The target was the sugar-specific transcriptional regulator TrmB from Halobacteria.

Target sequence: MQRPIQSNSPSGTGLSTMPADLESPRAKLVYLYLSTQGDASITDLQNGLEMKKLSLYSILGTLRERGLVDQDAERYRIA

Starting antibody Fv, numbered sequentially along each chain: VH: EVQLVQSGPELKKPGASVKVSCKASGYTYTYFVINWVRQAPGQGLEWMGWIVSDAIDITYADDFKGRFVFSLDTSVSTAYLQISSLKAEDTAVYYCERVLERSNWGQGTLVTVSS VL: DIQVTQSPSSLSASVGDRVTITCITSTDVDGEWNWYQQKPGKVPKLLISGDSDLQPGVPSRFSGSGSGTDFTLTISSLQPEDVATYYCLQIYDYPLTFGQGTKVEIK

All structures and binding outcomes described here were predicted by computation rather than measured.

## Variant 1: heavy D54R and R102E

The predicted affinity of the variant carrying heavy D54R and R102E decreased relative to the starting design, which served as the current lead. Both changes reversed a charge, the first in CDR-H2 and the second in CDR-H3. Neither antibody could be placed reliably on the target, so no contact explained the loss. The pair was dropped.

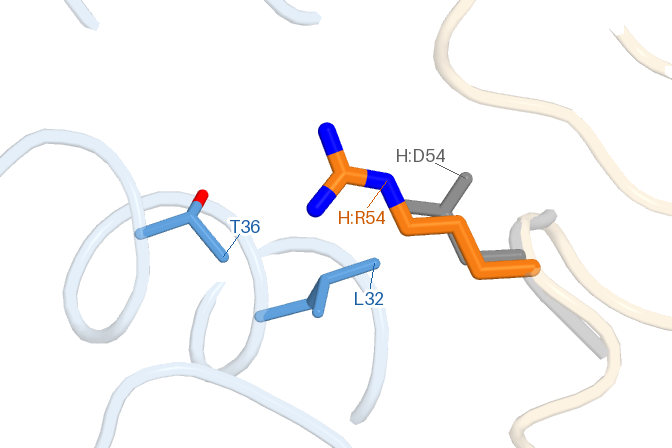
Heavy D54R near target L32 and T36, with the old binder laid onto the new pose, the old side chain in gray, the new one in orange and target residues in blue. These views use one predicted model apiece and draw its polar contacts as dashes; the text follows the consensus of the predictions, so the two can differ.

## Variant 2: heavy I56E and light Y92D

The modeled interaction made by the heavy I56E and light Y92D variant kept roughly the strength of the current lead. Acids replaced a hydrophobic residue in CDR-H2 and an aromatic one in CDR-L3. The binding mode was uncertain both before and after, and the lead stayed as it was.

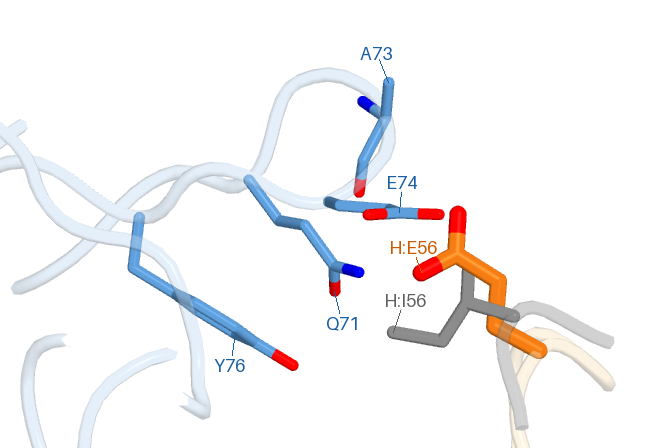
Heavy I56E with target Q71, A73, E74 and Y76.

## Variant 3: heavy S103N and light I91L

The modeled complex suggested that heavy S103N with light I91L did not appreciably change binding versus the current lead. This variant did settle into a defined position, with light L91 in CDR-L3 against target L54 and heavy N103 in CDR-H3 making no consistent contact. Two leucines are a natural hydrophobic match, but a plausible contact need not bring a gain. Neither change was kept.

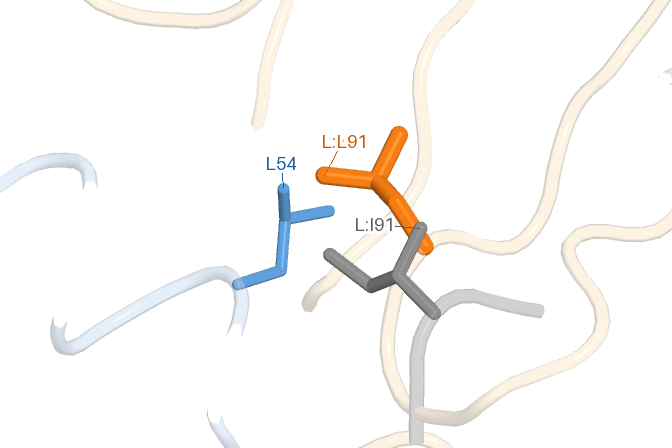
Light I91L with target L54.

## Variant 4: heavy D54R

The predicted effect of heavy D54R alone was weaker binding. The CDR-H2 charge reversal was therefore unfavorable in the starting design even without heavy R102E. With the geometry of the complex unresolved, the cost could not be traced to a target residue, and the change was discarded.

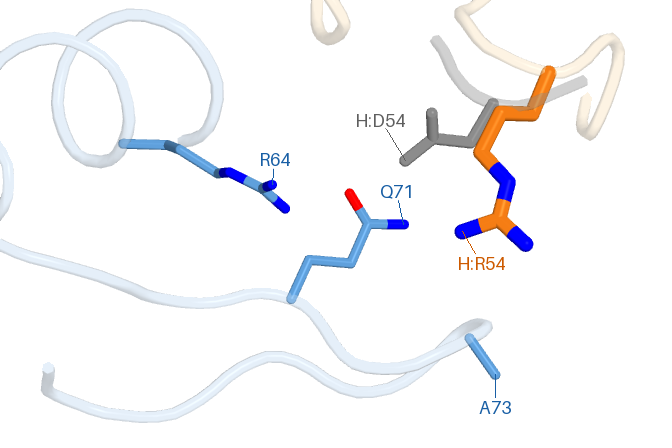
Heavy D54R with target R64, Q71 and A73.

## Variant 5: light Y92D

With light Y92D in place, the target was predicted to be engaged about as well as by the current lead. The original tyrosine had no assignable partner, whereas the aspartate formed a salt bridge with target K52. The charges were complementary, but the pairing gave no clear advantage in this background, so the starting design remained the lead.

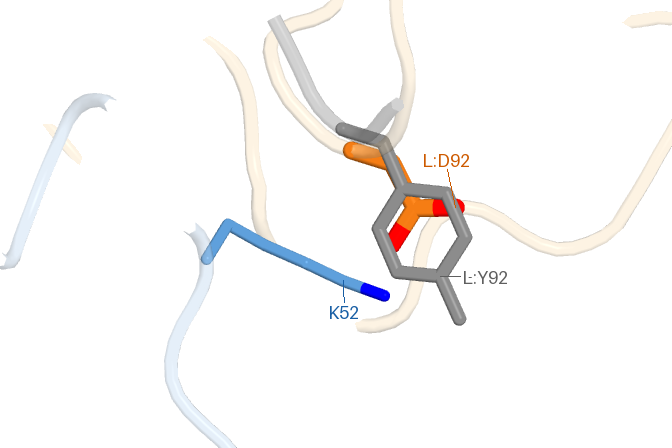
Light Y92D with target K52.

## Variant 6: heavy D57V and L100Y

Following heavy D57V and L100Y, the antibody was expected to bind more weakly. One change removed a negative charge from CDR-H2, and the other put a large ring into CDR-H3. There were no dependable contacts to compare, and the loss could not be divided between the two. Both were set aside.

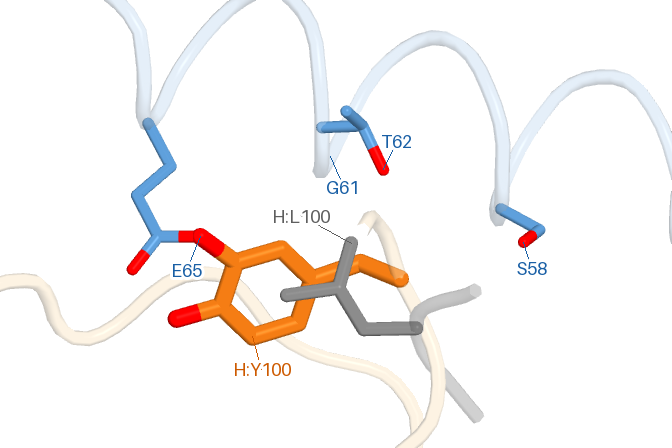
Heavy L100Y with target S58, G61, T62 and E65.

## Variant 7: heavy F32I and V52Y

The computed affinity of the heavy F32I and V52Y variant was approximately maintained, and unlike the lead it adopted a defined orientation. Heavy Y52 in CDR-H2 lay against target Y57 and hydrogen-bonded to target Q71 and Y76, illustrating how tyrosine can offer both a ring and a polar group. Heavy I32 in CDR-H1 found no lasting partner. One change may have offset the other, but they were not tested separately, and neither was carried forward.

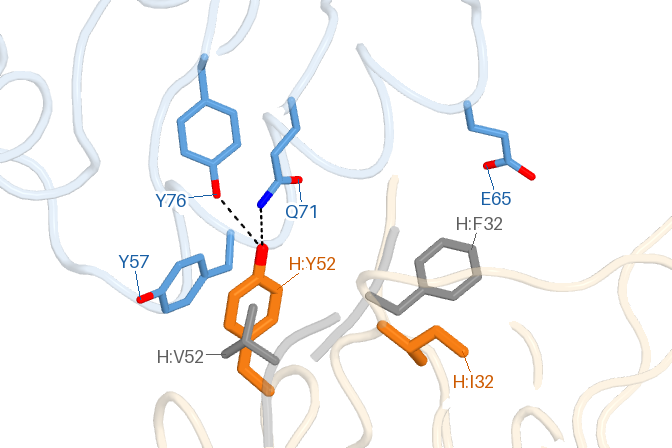
Heavy V52Y and F32I with target Y57, E65, Q71 and Y76.

## Variant 8: heavy Y27R

The interaction predicted for heavy Y27R stayed close to the strength of the current lead. Exchanging a CDR-H1 ring for a long, positively charged side chain left the antibody's placement as uncertain as before, with no evidence of a new salt bridge. The tyrosine was retained.

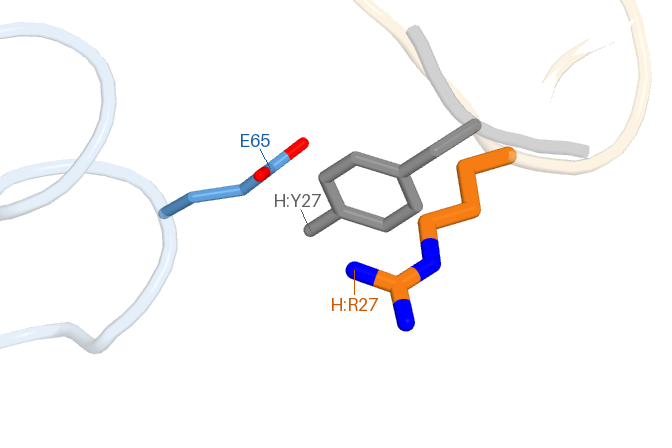
Heavy Y27R with target E65.

## Variant 9: heavy D57T

Modeling suggested that heavy D57T loosened binding compared with the current lead. Threonine is small and polar like aspartate but lacks its charge, so the result hinted that the carboxylate mattered at this CDR-H2 position. Neither complex was defined well enough to show a partner for it. The aspartate stayed.

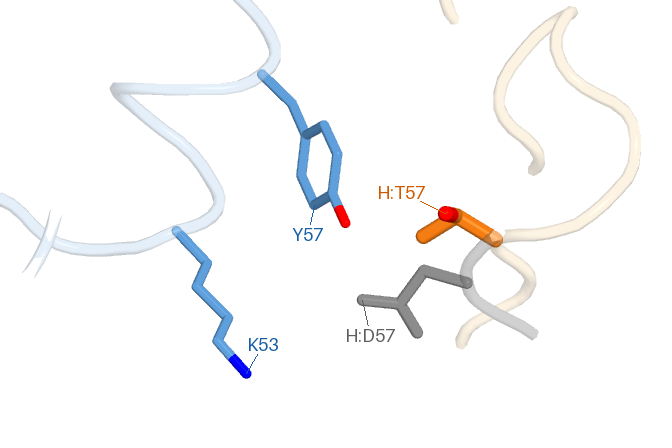
Heavy D57T with target K53 and Y57.

## Variant 10: heavy D54T and D57V

The expected effect of combining heavy D54T and D57V was weaker binding. The pair removed two negative charges from CDR-H2, again without yielding interpretable contacts, and was rejected. Every variant that replaced heavy D57 had fared worse, which was consistent with a need for that acid, although only D57T tested the position alone.

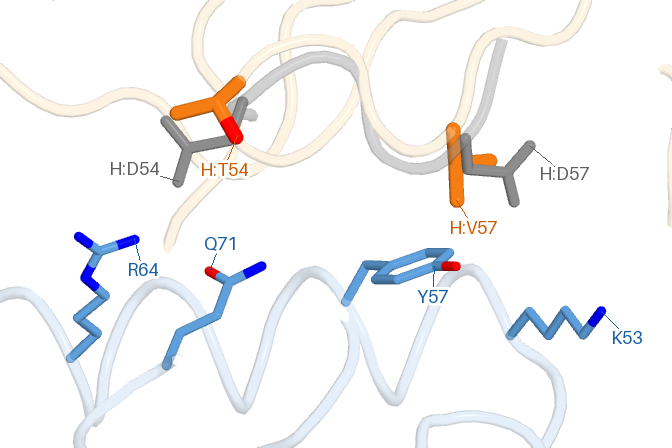
Heavy D57V and D54T with target K53, Y57, R64 and Q71.

## Variant 11: heavy Y31F and E101Y

With heavy Y31F and E101Y in place, predicted engagement of the target was worse than for the current lead. CDR-H1 lost a hydroxyl group, and CDR-H3 exchanged an acid for an aromatic ring. The binding mode remained unsettled and offered no explanation, and neither change was adopted.

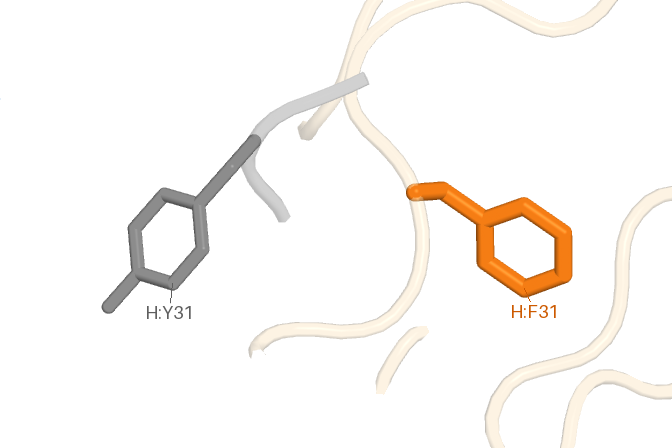
Heavy Y31F with the old binder laid onto the new pose and no target residue near enough to be drawn.

## Variant 12: heavy Y29F and E101L

Following heavy Y29F and E101L, the antibody was predicted to bind more strongly. It now took up a defined position, yet neither heavy F29 in CDR-H1 nor heavy L101 in CDR-H3 touched the target consistently, so their contacts did not explain the gain. Removing a hydroxyl and a charge may have altered how the loops sat. The two changes were carried forward together, and this variant became the current lead.

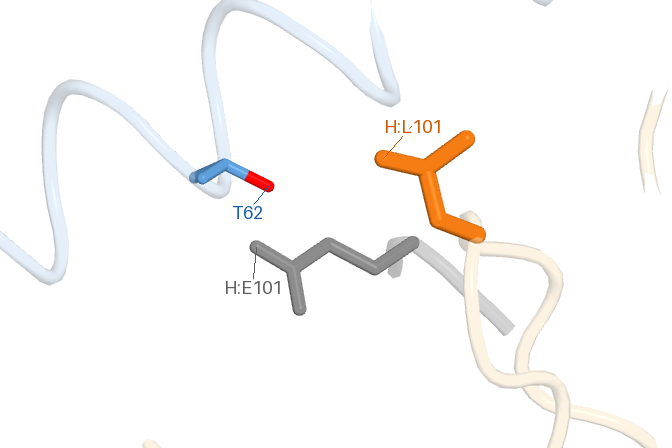
Heavy E101L with target T62.

## Variant 13: heavy L100A and light D53E

The predicted affinity of the heavy L100A and light D53E variant increased. Heavy L100 had rested against target S58, whereas the alanine made a backbone hydrogen bond to it. In CDR-L2, light D53 had lacked a stable partner, but glutamate, one carbon longer, touched target S24 and hydrogen-bonded to it.

Other residues gained contacts too. Heavy L101 met target S24 and made a backbone hydrogen bond to target S58, while heavy T28 hydrogen-bonded to target E65. A smaller side chain may have let CDR-H3 sit closer while a longer one extended the reach of CDR-L2, though their contributions were not separated. Both changes entered the current lead.

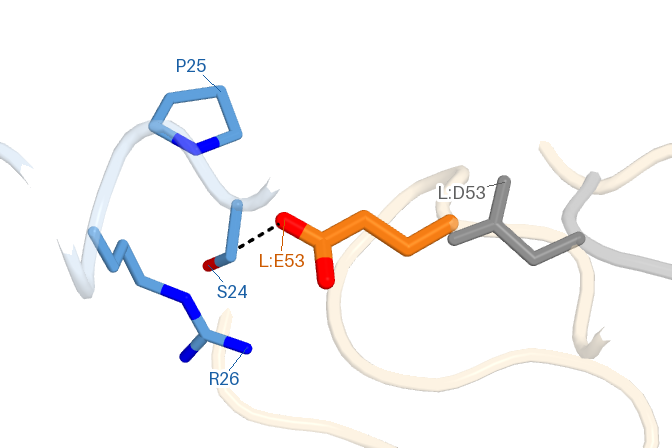
Light D53E with target S24, P25 and R26.

## Variant 14: light Y92D

The modeled interaction made by the light Y92D variant gained strength over the current lead. Tyrosine had simply leaned on target K52; aspartate preserved that contact and added a salt bridge. Nearby, light I91 came against target K52, and light Y94 against target K53.

The same change had formed the same salt bridge in the starting design without a clear benefit. Its value may have depended on the rest of the interface being better seated, which is a reason to retest neutral changes as a design evolves. This variant became the current lead.

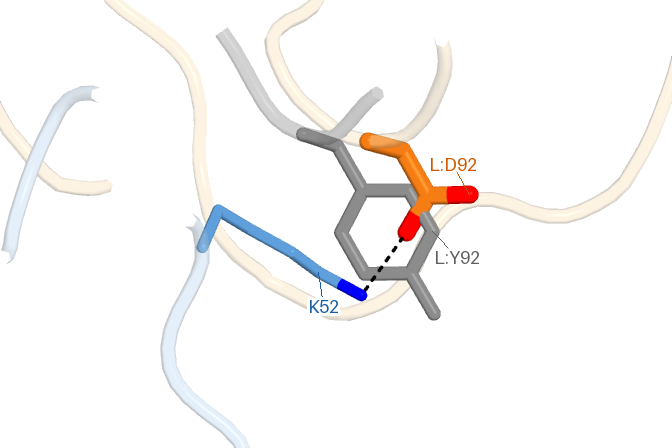
Light Y92D with target K52.

## Variant 15: heavy Y31I and light Y94R

The modeled complex suggested that heavy Y31I with light Y94R greatly loosened binding versus the current lead. Light Y94 had lain against target K53, and arginine instead put a positive charge close to that lysine. Heavy I31 retained the tyrosine's contacts with target R64 and E65 and added target G61. Elsewhere, heavy T28 lost its hydrogen bond to target E65, and heavy V99 lost contact with target S58.

Charge repulsion was a plausible contributor, but neither change was tested alone. Both tyrosines were kept.

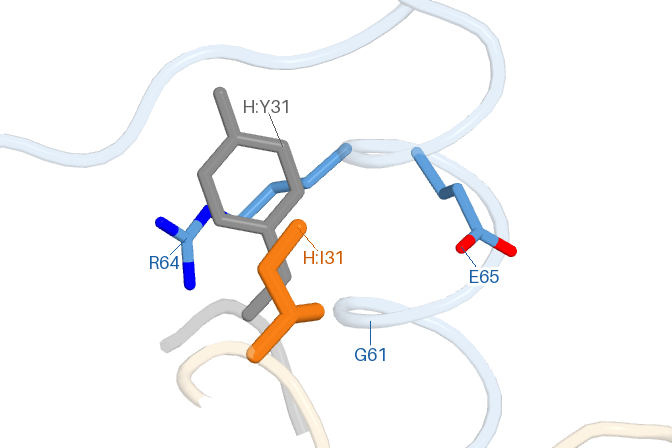
Heavy Y31I with target G61, R64 and E65.

## Variant 16: heavy A100T

The predicted effect of heavy A100T was much weaker binding. Alanine in the current lead only grazed target S58 and T62, as did threonine, so the differences lay elsewhere. Heavy L101 lost its backbone hydrogen bond to target T62, light S49 lost its hydrogen bond to target R26, and light E53 no longer rested on target S24.

The larger, branched side chain may have shifted CDR-H3 and disturbed the fit of the neighboring light chain. A preference for a small residue also agreed with the earlier paired changes to tyrosine and alanine here. The alanine stayed.

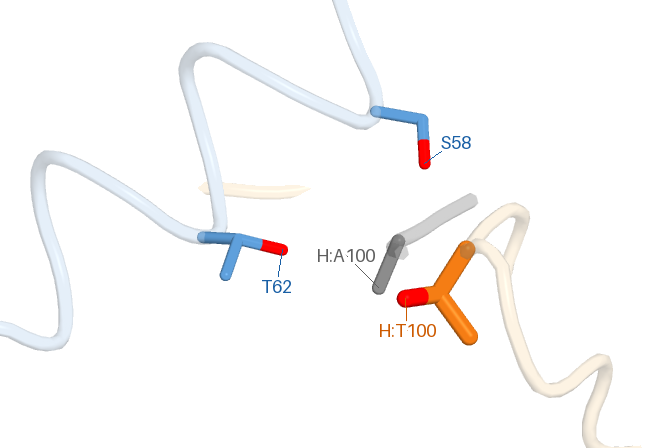
Heavy A100T with target S58 and T62.

## Variant 17: heavy D54R

With heavy D54R in place, the target was expected to be engaged about as well as by the current lead. Aspartate had only brushed target Q71 and A73, and arginine made no persistent contact, while light Y94 lost its packing against target K53. A location at the edge of the interface might explain the tolerance here, though not the cost of the same change in the starting design. The lead was unchanged.

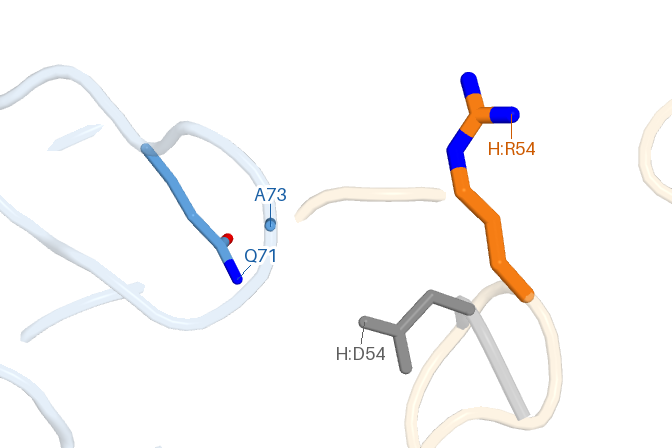
Heavy D54R with target Q71 and A73.

## Variant 18: heavy W50L and light N34F

Following heavy W50L and light N34F, the antibody was predicted to bind about as strongly as before. The broad ring of heavy W50 in CDR-H2 had covered target K53, L54 and Y57, whereas leucine only skimmed target L54. The salt bridge from heavy D57 to target K53 also disappeared. In CDR-L1, however, light F34 packed against target L54, which asparagine had scarcely reached. Hydrophobic contact gained on the light chain may have balanced the losses on the heavy chain. Neither change was kept.

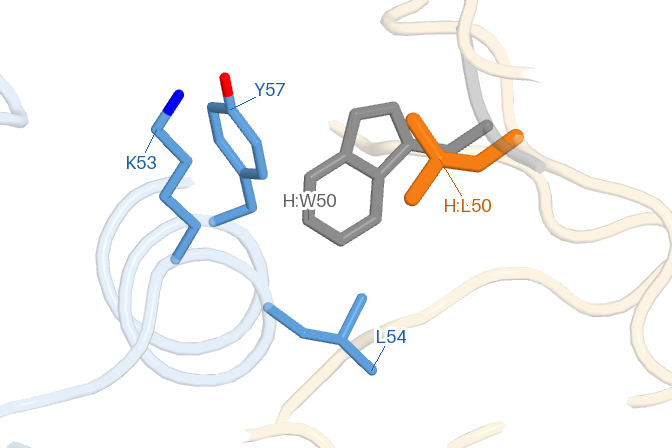
Heavy W50L with target K53, L54 and Y57.

## The final design

Variant 14 was the best overall, with predicted binding far better than that of the starting design. It carried heavy Y29F, L100A and E101L, together with light D53E and Y92D.

Final sequence: VH: EVQLVQSGPELKKPGASVKVSCKASGYTFTYFVINWVRQAPGQGLEWMGWIVSDAIDITYADDFKGRFVFSLDTSVSTAYLQISSLKAEDTAVYYCERVALRSNWGQGTLVTVSS VL: DIQVTQSPSSLSASVGDRVTITCITSTDVDGEWNWYQQKPGKVPKLLISGDSELQPGVPSRFSGSGSGTDFTLTISSLQPEDVATYYCLQIDDYPLTFGQGTKVEIK

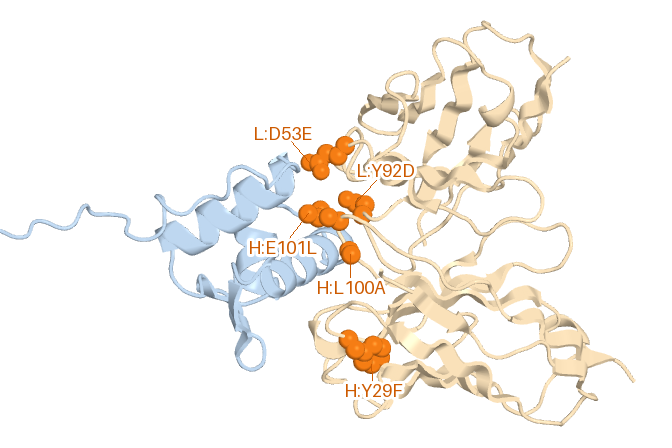
The whole final complex, with the target in pale blue, the binder in pale orange and side chains that differ from the start as orange spheres.

The predictions favored acidic side chains facing the target's basic residues. Light D92 paired with target K52, heavy D57 with target K53, and light E32 and E53 with target R26, which also hydrogen-bonded to light S49 in the framework.

Aromatic and hydrophobic residues covered the target's helices. Heavy V33, W50, V52 and V99 and light I91 and Y94 lined the stretch from target K52 to S58. Heavy Y31 and F32 lay over target G61, T62, R64 and E65, with heavy T28 hydrogen-bonding to that glutamate. Several of these positions were never varied, so their roles rested on modeled contacts alone. In CDR-H3, the favored arrangement was a small alanine at heavy 100 beside a leucine at heavy 101, which packed against target S24, I59 and T62 and made backbone hydrogen bonds to target S58 and T62.

The predictions argued against adding bulk at heavy 100, removing the acid at heavy 57 and, less certainly, placing a positive charge at light 94 beside target K53. They favored a binder that combined well-placed acids and hydrophobic packing with a CDR-H3 backbone close enough to hydrogen-bond to the target helix.